# Design review: a minibinder against a Bacillota glutaredoxin

Target, glutaredoxin from Bacillota: MLKVYGTKICPDCIACEASFKKYGIGYEFVNIFATMPDFKEFLRLRDASPAFAHAKEQGSAGIPACVKEDGEIFTDWEGFLKDQGLEPIWPEAADQAKAEIAAQCDLRQHNC

Starting binder: GLSDEEEIKENLERLKYFLKIDDAPKIFNAVIKKQKGNENKIFLFLPQFFIANPSIKKYDFSDEKILDKTVDEFIKQYKKKQ

Structure prediction before any mutation:
Amino acid sequence: MLKVYGTKICPDCIACEASFKKYGIGYEFVNIFATMPDFKEFLRLRDASPAFAHAKEQGSAGIPACVKEDGEIFTDWEGFLKDQGLEPIWPEAADQAKAEIAAQCDLRQHNC
Amino acid sequence: GLSDEEEIKENLERLKYFLKIDDAPKIFNAVIKKQKGNENKIFLFLPQFFIANPSIKKYDFSDEKILDKTVDEFIKQYKKKQ
Repeated sequence: MLKVYGTKICPDCIACEASFKKYGIGYEFVNIFATMPDFKEFLRLRDASPAFAHAKEQGSAGIPACVKEDGEIFTDWEGFLKDQGLEPIWPEAADQAKAEIAAQCDLRQHNC
Repeated sequence: GLSDEEEIKENLERLKYFLKIDDAPKIFNAVIKKQKGNENKIFLFLPQFFIANPSIKKYDFSDEKILDKTVDEFIKQYKKKQ
């Protein structure tokens, strides 16, 4: 069973969960901001694993982060699906989360 | 162990490189002056706020107007999630 570290507000996390549910991929979701211990747990994973090298360069959280039972970590959840011949699913809720981010930027600043 | 205040200070420093938010401590300190409540919950909302509003990372928080508007928006969204 996979562990998926993320948030319910991140568009990629929403799409990842929808895809794994559609294809029957077993996982447990960990909200990294639910408690200070959950946040610290994610930071320890992120500090220790080269899987987060790109996220660190970009200043992004590196979510969703998927952890296999053997401890292997990957952040390219779309690639994981495609390697198994499965197409990632981007549900309306994920697209709406993306649109809300863009709209908030436009409304509050006019210059994003 | 460390007190909750000491842990929050340590984690504010971590947040600066976690999402490259150099001004995380300044924003947090300004928020807790206006919003009373559990500092751990307020802290945990800070990275969520920047994930939802990524353009804010580029703001010049030495500008007091920008800081004040950002703090007010943070508090507004924080209260909605409570």

Every structure here is a computed model of the complex, and every binding outcome is a prediction from such models, not a measurement.

## Design 1

With E7W, K20N, F49E and I56E, predicted binding comes out far weaker than for the parent, here the starting binder. No reliable pose emerges. In the parent, Glu7 forms a salt bridge with target Lys40, and Lys20 hydrogen-bonds to the backbone of target Glu57. Tryptophan cannot keep that bridge. Binder Phe49 and Ile56 have little contact with the target, so charging them may instead disturb the binder's fold.

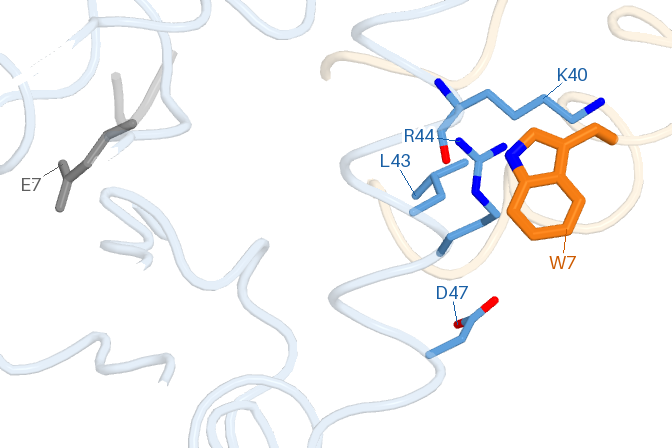
E7W near target Lys40, Leu43, Arg44 and Asp47, with the parent overlaid on the new pose (old side chain gray, new orange, target residues blue). The close-ups each come from a single predicted structure, whose polar contacts are dashed; the discussion ignores those that don't recur across predictions.

## Design 2

R14W, L19T, Q48Y and I51M make the binder far inferior to the parent in predicted binding. Binder Trp14 adds target Arg46 to its Leu43 contact, but Thr19 loses leucine's hold on target Ser60 and Ala61. Binder positions 48 and 51 both leave target Phe33, the tyrosine to hydrogen-bond with Asn31 and the methionine to meet Ile9. Binder Phe18 also loses target Leu43. The new contacts apparently cannot replace the lost packing.

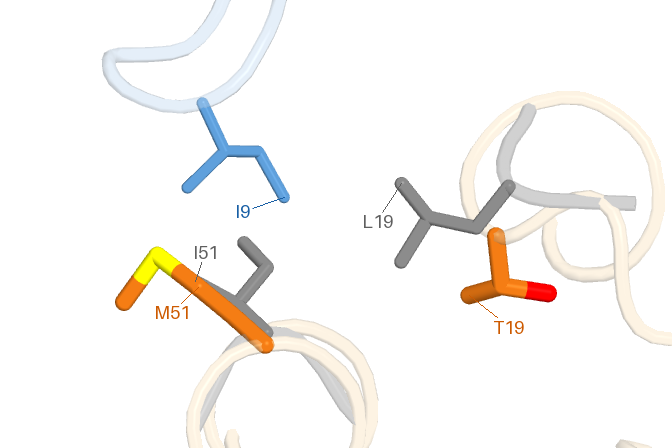
I51M and L19T with target Ile9, the parent overlaid on the new pose.

## Design 3

If F18V, L44Y and Q48V are introduced, the target is expected to find the binder a far looser partner. The model cannot place it with confidence. All three original side chains touch target Phe33, and binder Phe18 and Leu44 also cover target Phe39. Disrupting this aromatic patch is a plausible cause, though no one mutation is isolated here.

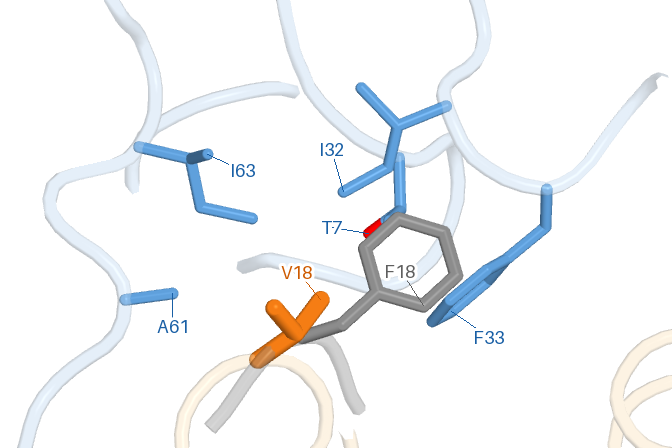
F18V near target Ile32, Phe33, Ala61 and Ile63, with the parent overlaid on the new pose.

## Design 4

According to the prediction, N11Q alone makes the binder much worse at holding the target. The parent's Asn11 rests against target Met36, while the mutant has no dependable pose. Glutamine keeps the amide and adds only a methylene, and the contacts do not explain so large a loss.

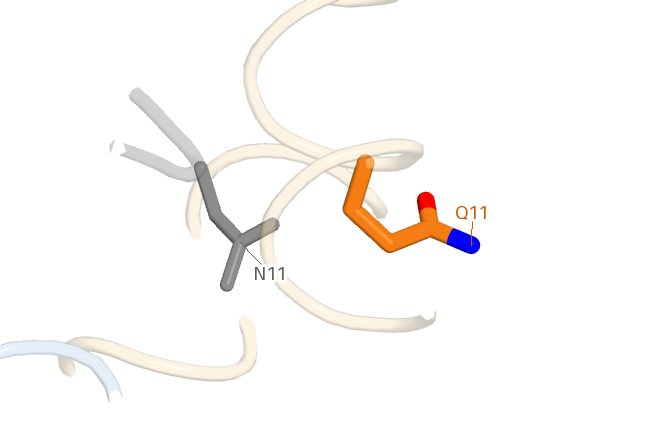
N11Q with the parent overlaid on the new pose and no target residue near enough to draw.

## Design 5

With F18V, Q48V and N53S, modelled binding is far weaker than the parent's. Binder Phe18 spans target Phe33, Phe39, Phe42, Leu43, Arg46 and Ala61, whereas valine retains only Leu43 and Arg46. In a shifted pose, binder Val48 still meets target Phe33, Ser53 hydrogen-bonds to target Gln104 instead of Arg108, and Leu15 gains target Phe39. Valine is probably too short for the hydrophobic site, although the lost Arg108 bond may also matter.

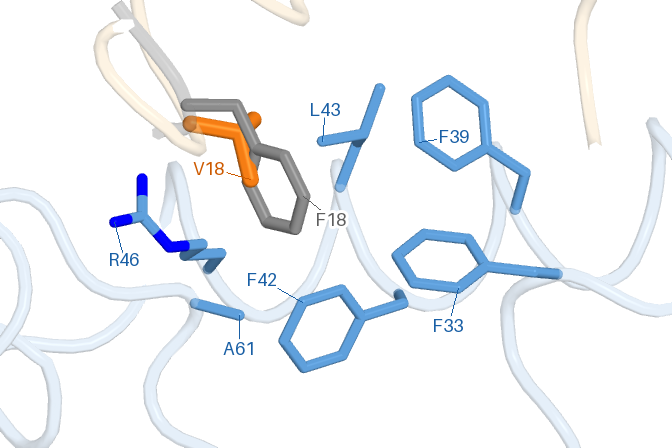
F18V among target Phe33, Phe39, Phe42, Leu43, Arg46 and Ala61.

## Design 6

In predicted binding, L44Y alone leaves the binder far inferior to the parent. Binder Leu44, on helix 3, fits against target Phe33, Thr35, Met36 and Phe39. The tyrosine variant yields no trustworthy pose, suggesting that this largely nonpolar spot cannot accommodate a larger, rigid ring tipped with a hydroxyl.

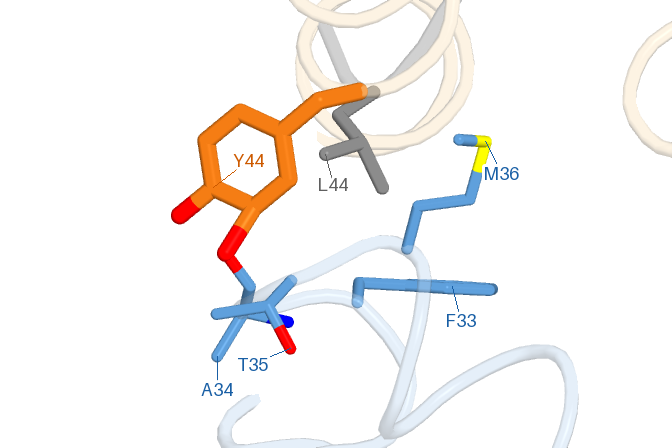
L44Y beside target Phe33, Ala34, Thr35 and Met36, with the parent overlaid on the new pose.

## Design 7

If N40I is built in, the target is predicted to find the binder a tighter partner. Isoleucine might seem a natural match for target Met36, yet it only grazes the residue that asparagine packed against. The pose shifts instead: binder Glu7 gains target Met36, and binder Tyr59 packs and hydrogen-bonds with target Asp106. The benefit may therefore come from reseating the binder. This design becomes the parent.

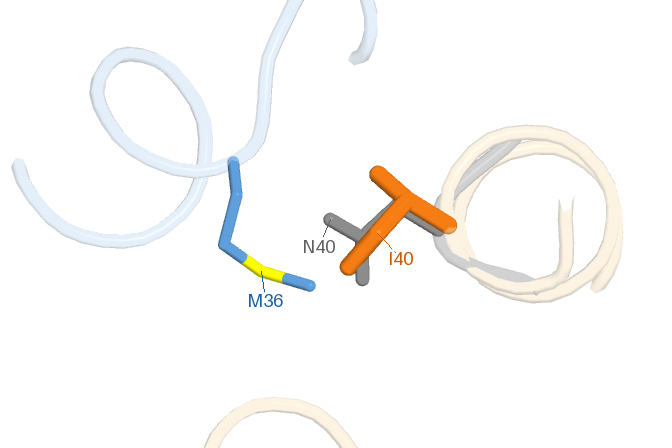
N40I beside target Met36.

## Design 8

The prediction is that I51V, A52M and K57R make the binder much worse at holding the target. Binder Val51 keeps target Phe33, and Arg57 keeps the hydrogen bond to the backbone of target Gly59 while adding packing there. Binder Met52 reaches target Ile9, where alanine only brushed Ile101 and Gln104. Binder Tyr59 stops packing against target Asp106, but these modest changes hardly explain the size of the drop.

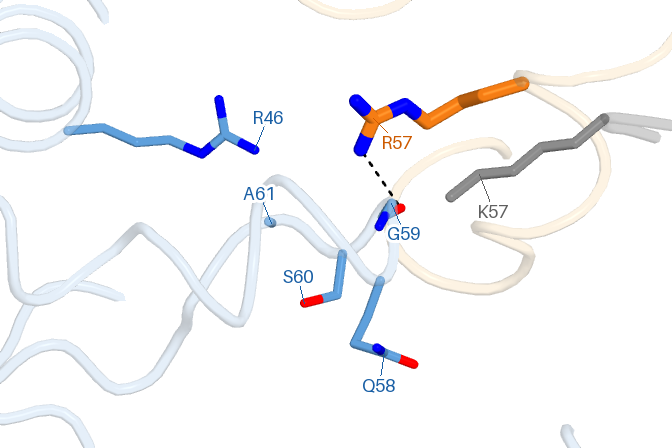
K57R near target Arg46, Gln58, Gly59, Ser60 and Ala61.

## Design 9

With F18M, P47A, A52M and Y59E, computed binding comes out stronger than for the parent. Binder Met18 retains target Phe39, Arg46 and Ala61, a smaller footprint than phenylalanine's. Binder Ala47 keeps target Phe33 and may steady helix 3 by replacing proline, while Met52 lies against target Ile9 and Ile101. Binder Glu59 trades tyrosine's contacts with target Asp106 and Leu107 for a salt bridge to Arg108 and a hydrogen bond to His110.

The gains apparently outweigh binder Leu44 losing target Met36 and Phe39, and Lys57 losing its bond to target Gly59. No mutation can take sole credit, and all four are carried forward.

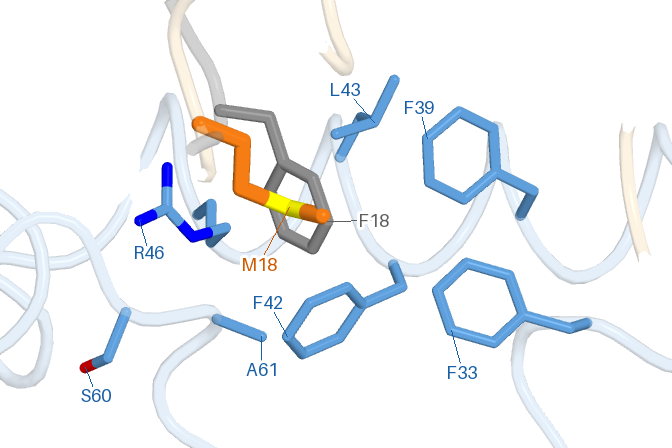
F18M among target Phe33, Phe39, Leu43, Arg46 and Ala61.

## Design 10

N11Q now leaves the binder on par with the parent in predicted binding. Binder Gln11 keeps target Met36 but loses Phe39. Elsewhere, binder Leu44 regains target Met36 and Ile56 loses target Arg108. The contrast with design 4 suggests that this mutation's effect depends on the surrounding interface. The parent is unchanged.

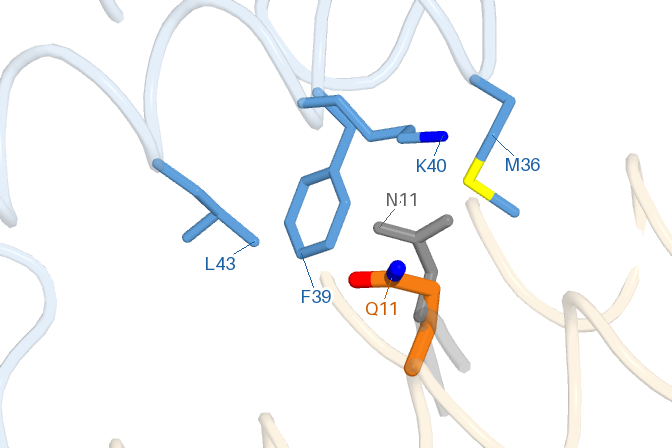
N11Q near target Met36, Phe39, Lys40 and Leu43.

## Design 11

If M18W, I40M and M52H are introduced, the binder is expected to be a far looser partner. Binder Met40 still touches target Met36, but Trp18 loses target Ala61 and His52 loses target Ile101. The pose shifts, separating binder Leu19 from target Ala61 and breaking Lys20's bond to the backbone of target Glu57. The bulky indole may be pushing the end of helix 1 away from this stretch of the target.

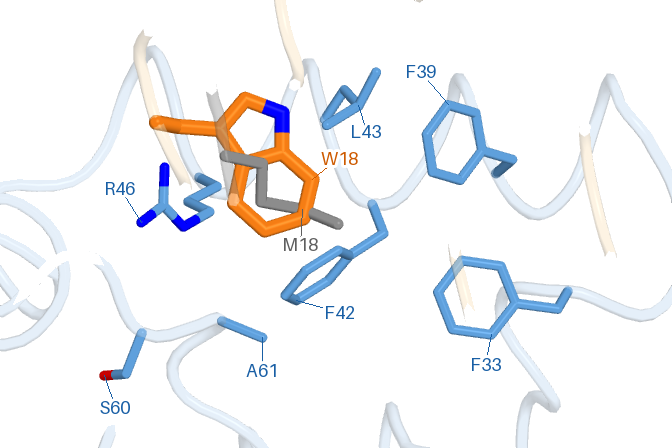
M18W among target Phe39, Arg46, Ser60 and Ala61.

## Design 12

According to the model, R14I, L44K, A47L and T70I make the binder much worse at holding the target. There is no convincing pose to inspect. Isoleucine cannot reproduce binder Arg14's salt bridge with target Asp47, and Lys44 puts a charge where leucine met target Phe33 and Thr35. Both are plausible costs. Binder Leu47 also adds bulk beside target Phe33, whereas the parent's Thr70 only skims target Arg108.

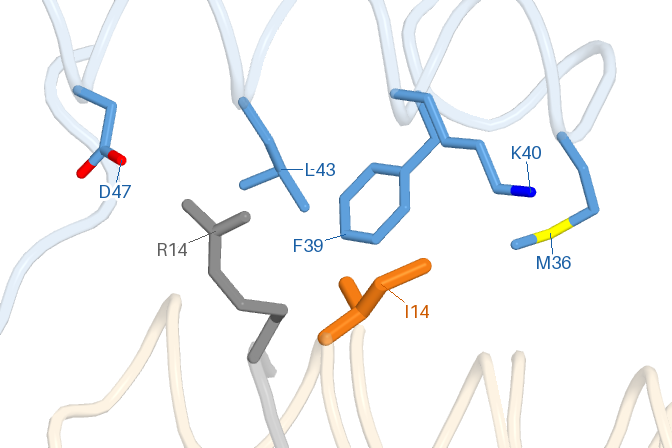
R14I near target Phe39, Lys40, Leu43 and Asp47.

## Design 13

With R14W, F43V and K58S, predicted binding falls far below the parent's. Binder Trp14 covers target Phe33, Phe39 and Leu43 but forfeits the Asp47 salt bridge, and binder Met18 loses target Phe39 and Ala61. Binder Val43 gives up target Met36 and Phe39, while Ser58 gives up target His110 and Asn111. Neither the added aromatic surface nor a new bridge from binder Glu10 to target Lys40 appears to compensate.

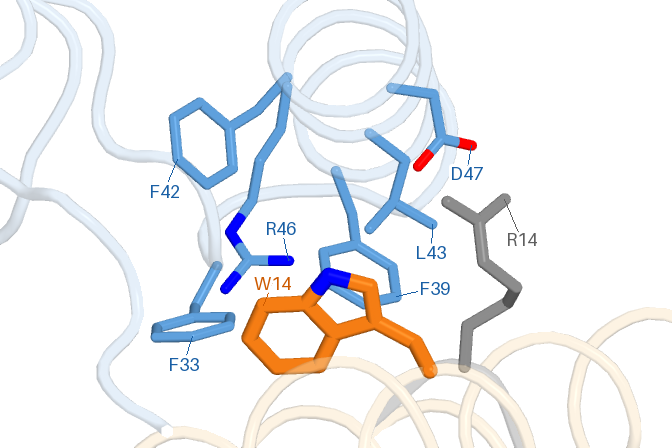
R14W among target Phe33, Phe39, Leu43 and Asp47.

## Design 14

In modelled binding, L15Q alone makes the binder far inferior to the parent. Binder Leu15 has only marginal contact with target Phe39, yet the mutant cannot be placed reliably. Direct contacts do not account for this. The leucine may support the binder's own packing, or the nonpolar surroundings may leave an amide without hydrogen-bond partners.

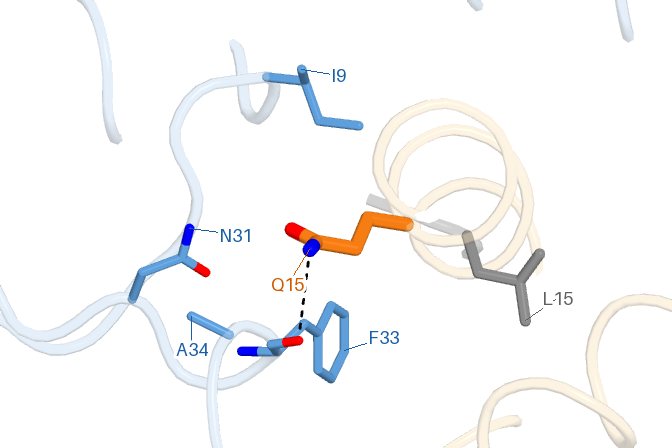
L15Q near target Ile9, Asn31, Phe33 and Ala34, with the parent overlaid on the new pose.

## Design 15

If I40L, A47L and E59K are engineered in, the target is predicted to find the binder a much looser partner. Binder Leu40 keeps target Met36, and Leu47 adds target Phe39 to Phe33. Binder Lys59, however, puts a positive charge beside target Arg108, where glutamate formed a salt bridge. Repulsion is the likeliest explanation, although binder Pro54 and Ser55 also lose target Ile101 and Cys105.

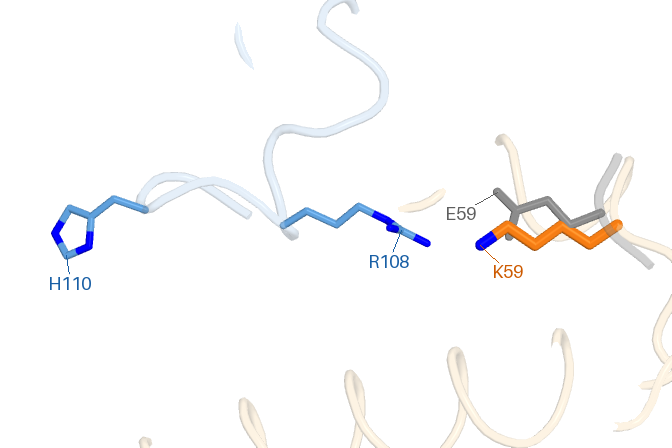
E59K beside target Arg108 and His110.

## Design 16

According to the prediction, E7D, N11Q and I51V make the binder better at holding the target. Binder Asp7 leaves target Met36 but keeps the Lys40 salt bridge, and binder Gln11 lies against both of those residues. Binder Val51 touches target Ala61 as well as Phe33. Binder Leu44 recovers target Met36 and Phe39, while Met18 exchanges target Phe39 for Leu43.

Since N11Q alone is neutral in this parent, the gain presumably involves the shorter side chains at 7 or 51, perhaps together with glutamine. All three mutations are carried forward.

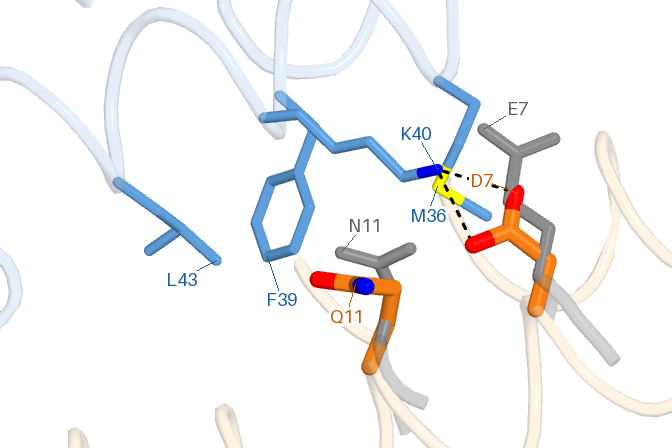
N11Q and E7D near target Met36, Phe39, Lys40 and Leu43.

## Design 17

With V51M, S55F and K57L, computed binding comes out weaker than for the parent. Binder Met51 adds target Phe39, but Phe55 swaps a hydrogen bond to target Arg108 for packing against Asn111. Binder Leu57 loses the bond to the backbone of target Gln58, and Asn53 also releases target Arg108. This polar edge seems to reward hydrogen bonds more than hydrophobic bulk.

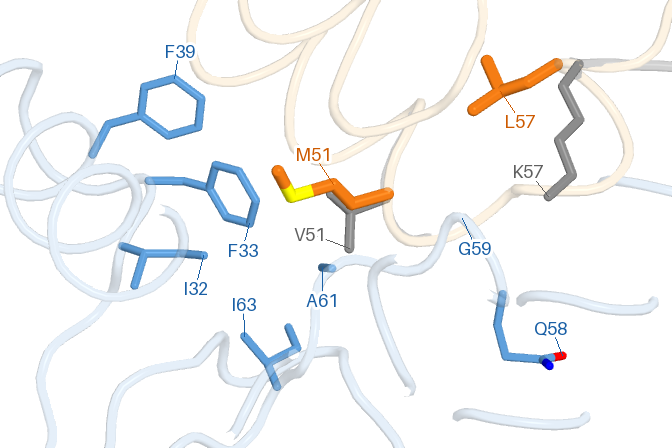
V51M and K57L near target Phe33, Phe39, Gln58 and Ala61.

## Design 18

Q11N, P25V, E59Y and E73K make the binder inferior to the parent in predicted binding. Binder Asn11 adds target Phe39, and position 25 has no stable target contact either way. Binder Glu59 and Glu73 both form salt bridges with target Arg108, which neither replacement keeps: tyrosine rests on target Leu107, and lysine only brushes Gln104 and Cys105. Binder Asn53 also moves its hydrogen bond from target Arg108 to Gln104. Dismantling this network probably explains the loss.

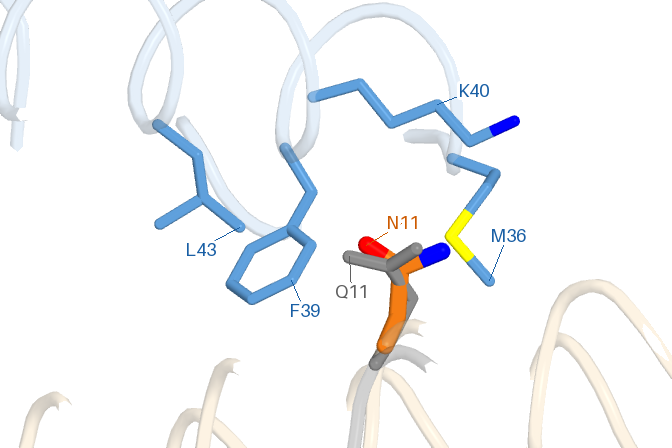
Q11N near target Met36, Phe39, Lys40 and Leu43.

## The best design and what the target wants

Design 16 is the best overall, with predicted binding far stronger than the starting binder's. It carries E7D, N11Q, F18M, N40I, P47A, I51V, A52M and Y59E.

Final binder: GLSDEEDIKEQLERLKYMLKIDDAPKIFNAVIKKQKGNEIKIFLFLAQFFVMNPSIKKEDFSDEKILDKTVDEFIKQYKKKQ

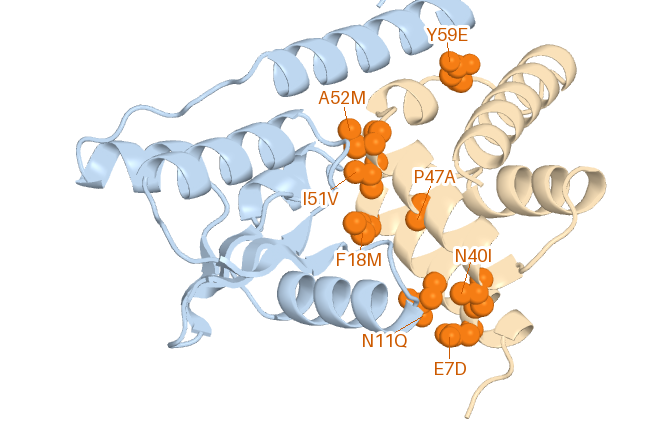
The final complex, with the target pale blue, the binder pale orange and side chains that differ from the start as orange spheres.

The predictions favor a closely fitted nonpolar face over target Phe33, Met36 and Phe39, supplied by binder Ile40, Phe43, Leu44, Ala47 and Val51. Binder Met18 extends it to target Leu43 and Ala61, and Met52 to target Ile9 and Ile101.

Around that face they favor complementary charges: binder Asp7 for target Lys40, Arg14 for target Asp47, and Glu59 and Glu73 for target Arg108. Small polar side chains at binder 53 and 55 also hydrogen-bond to that arginine, while binder Lys20 and Lys57 reach the target's backbone.

The clearest mutations to avoid are L44Y and L15Q, each very costly alone, while the effect of N11Q depends on its background. On the weaker evidence of combined mutations, the predictions also disfavor valine or tryptophan at binder 18, leucine at 47, replacing binder Arg14, and putting positive or hydrophobic side chains in place of the polar partners of target Arg108.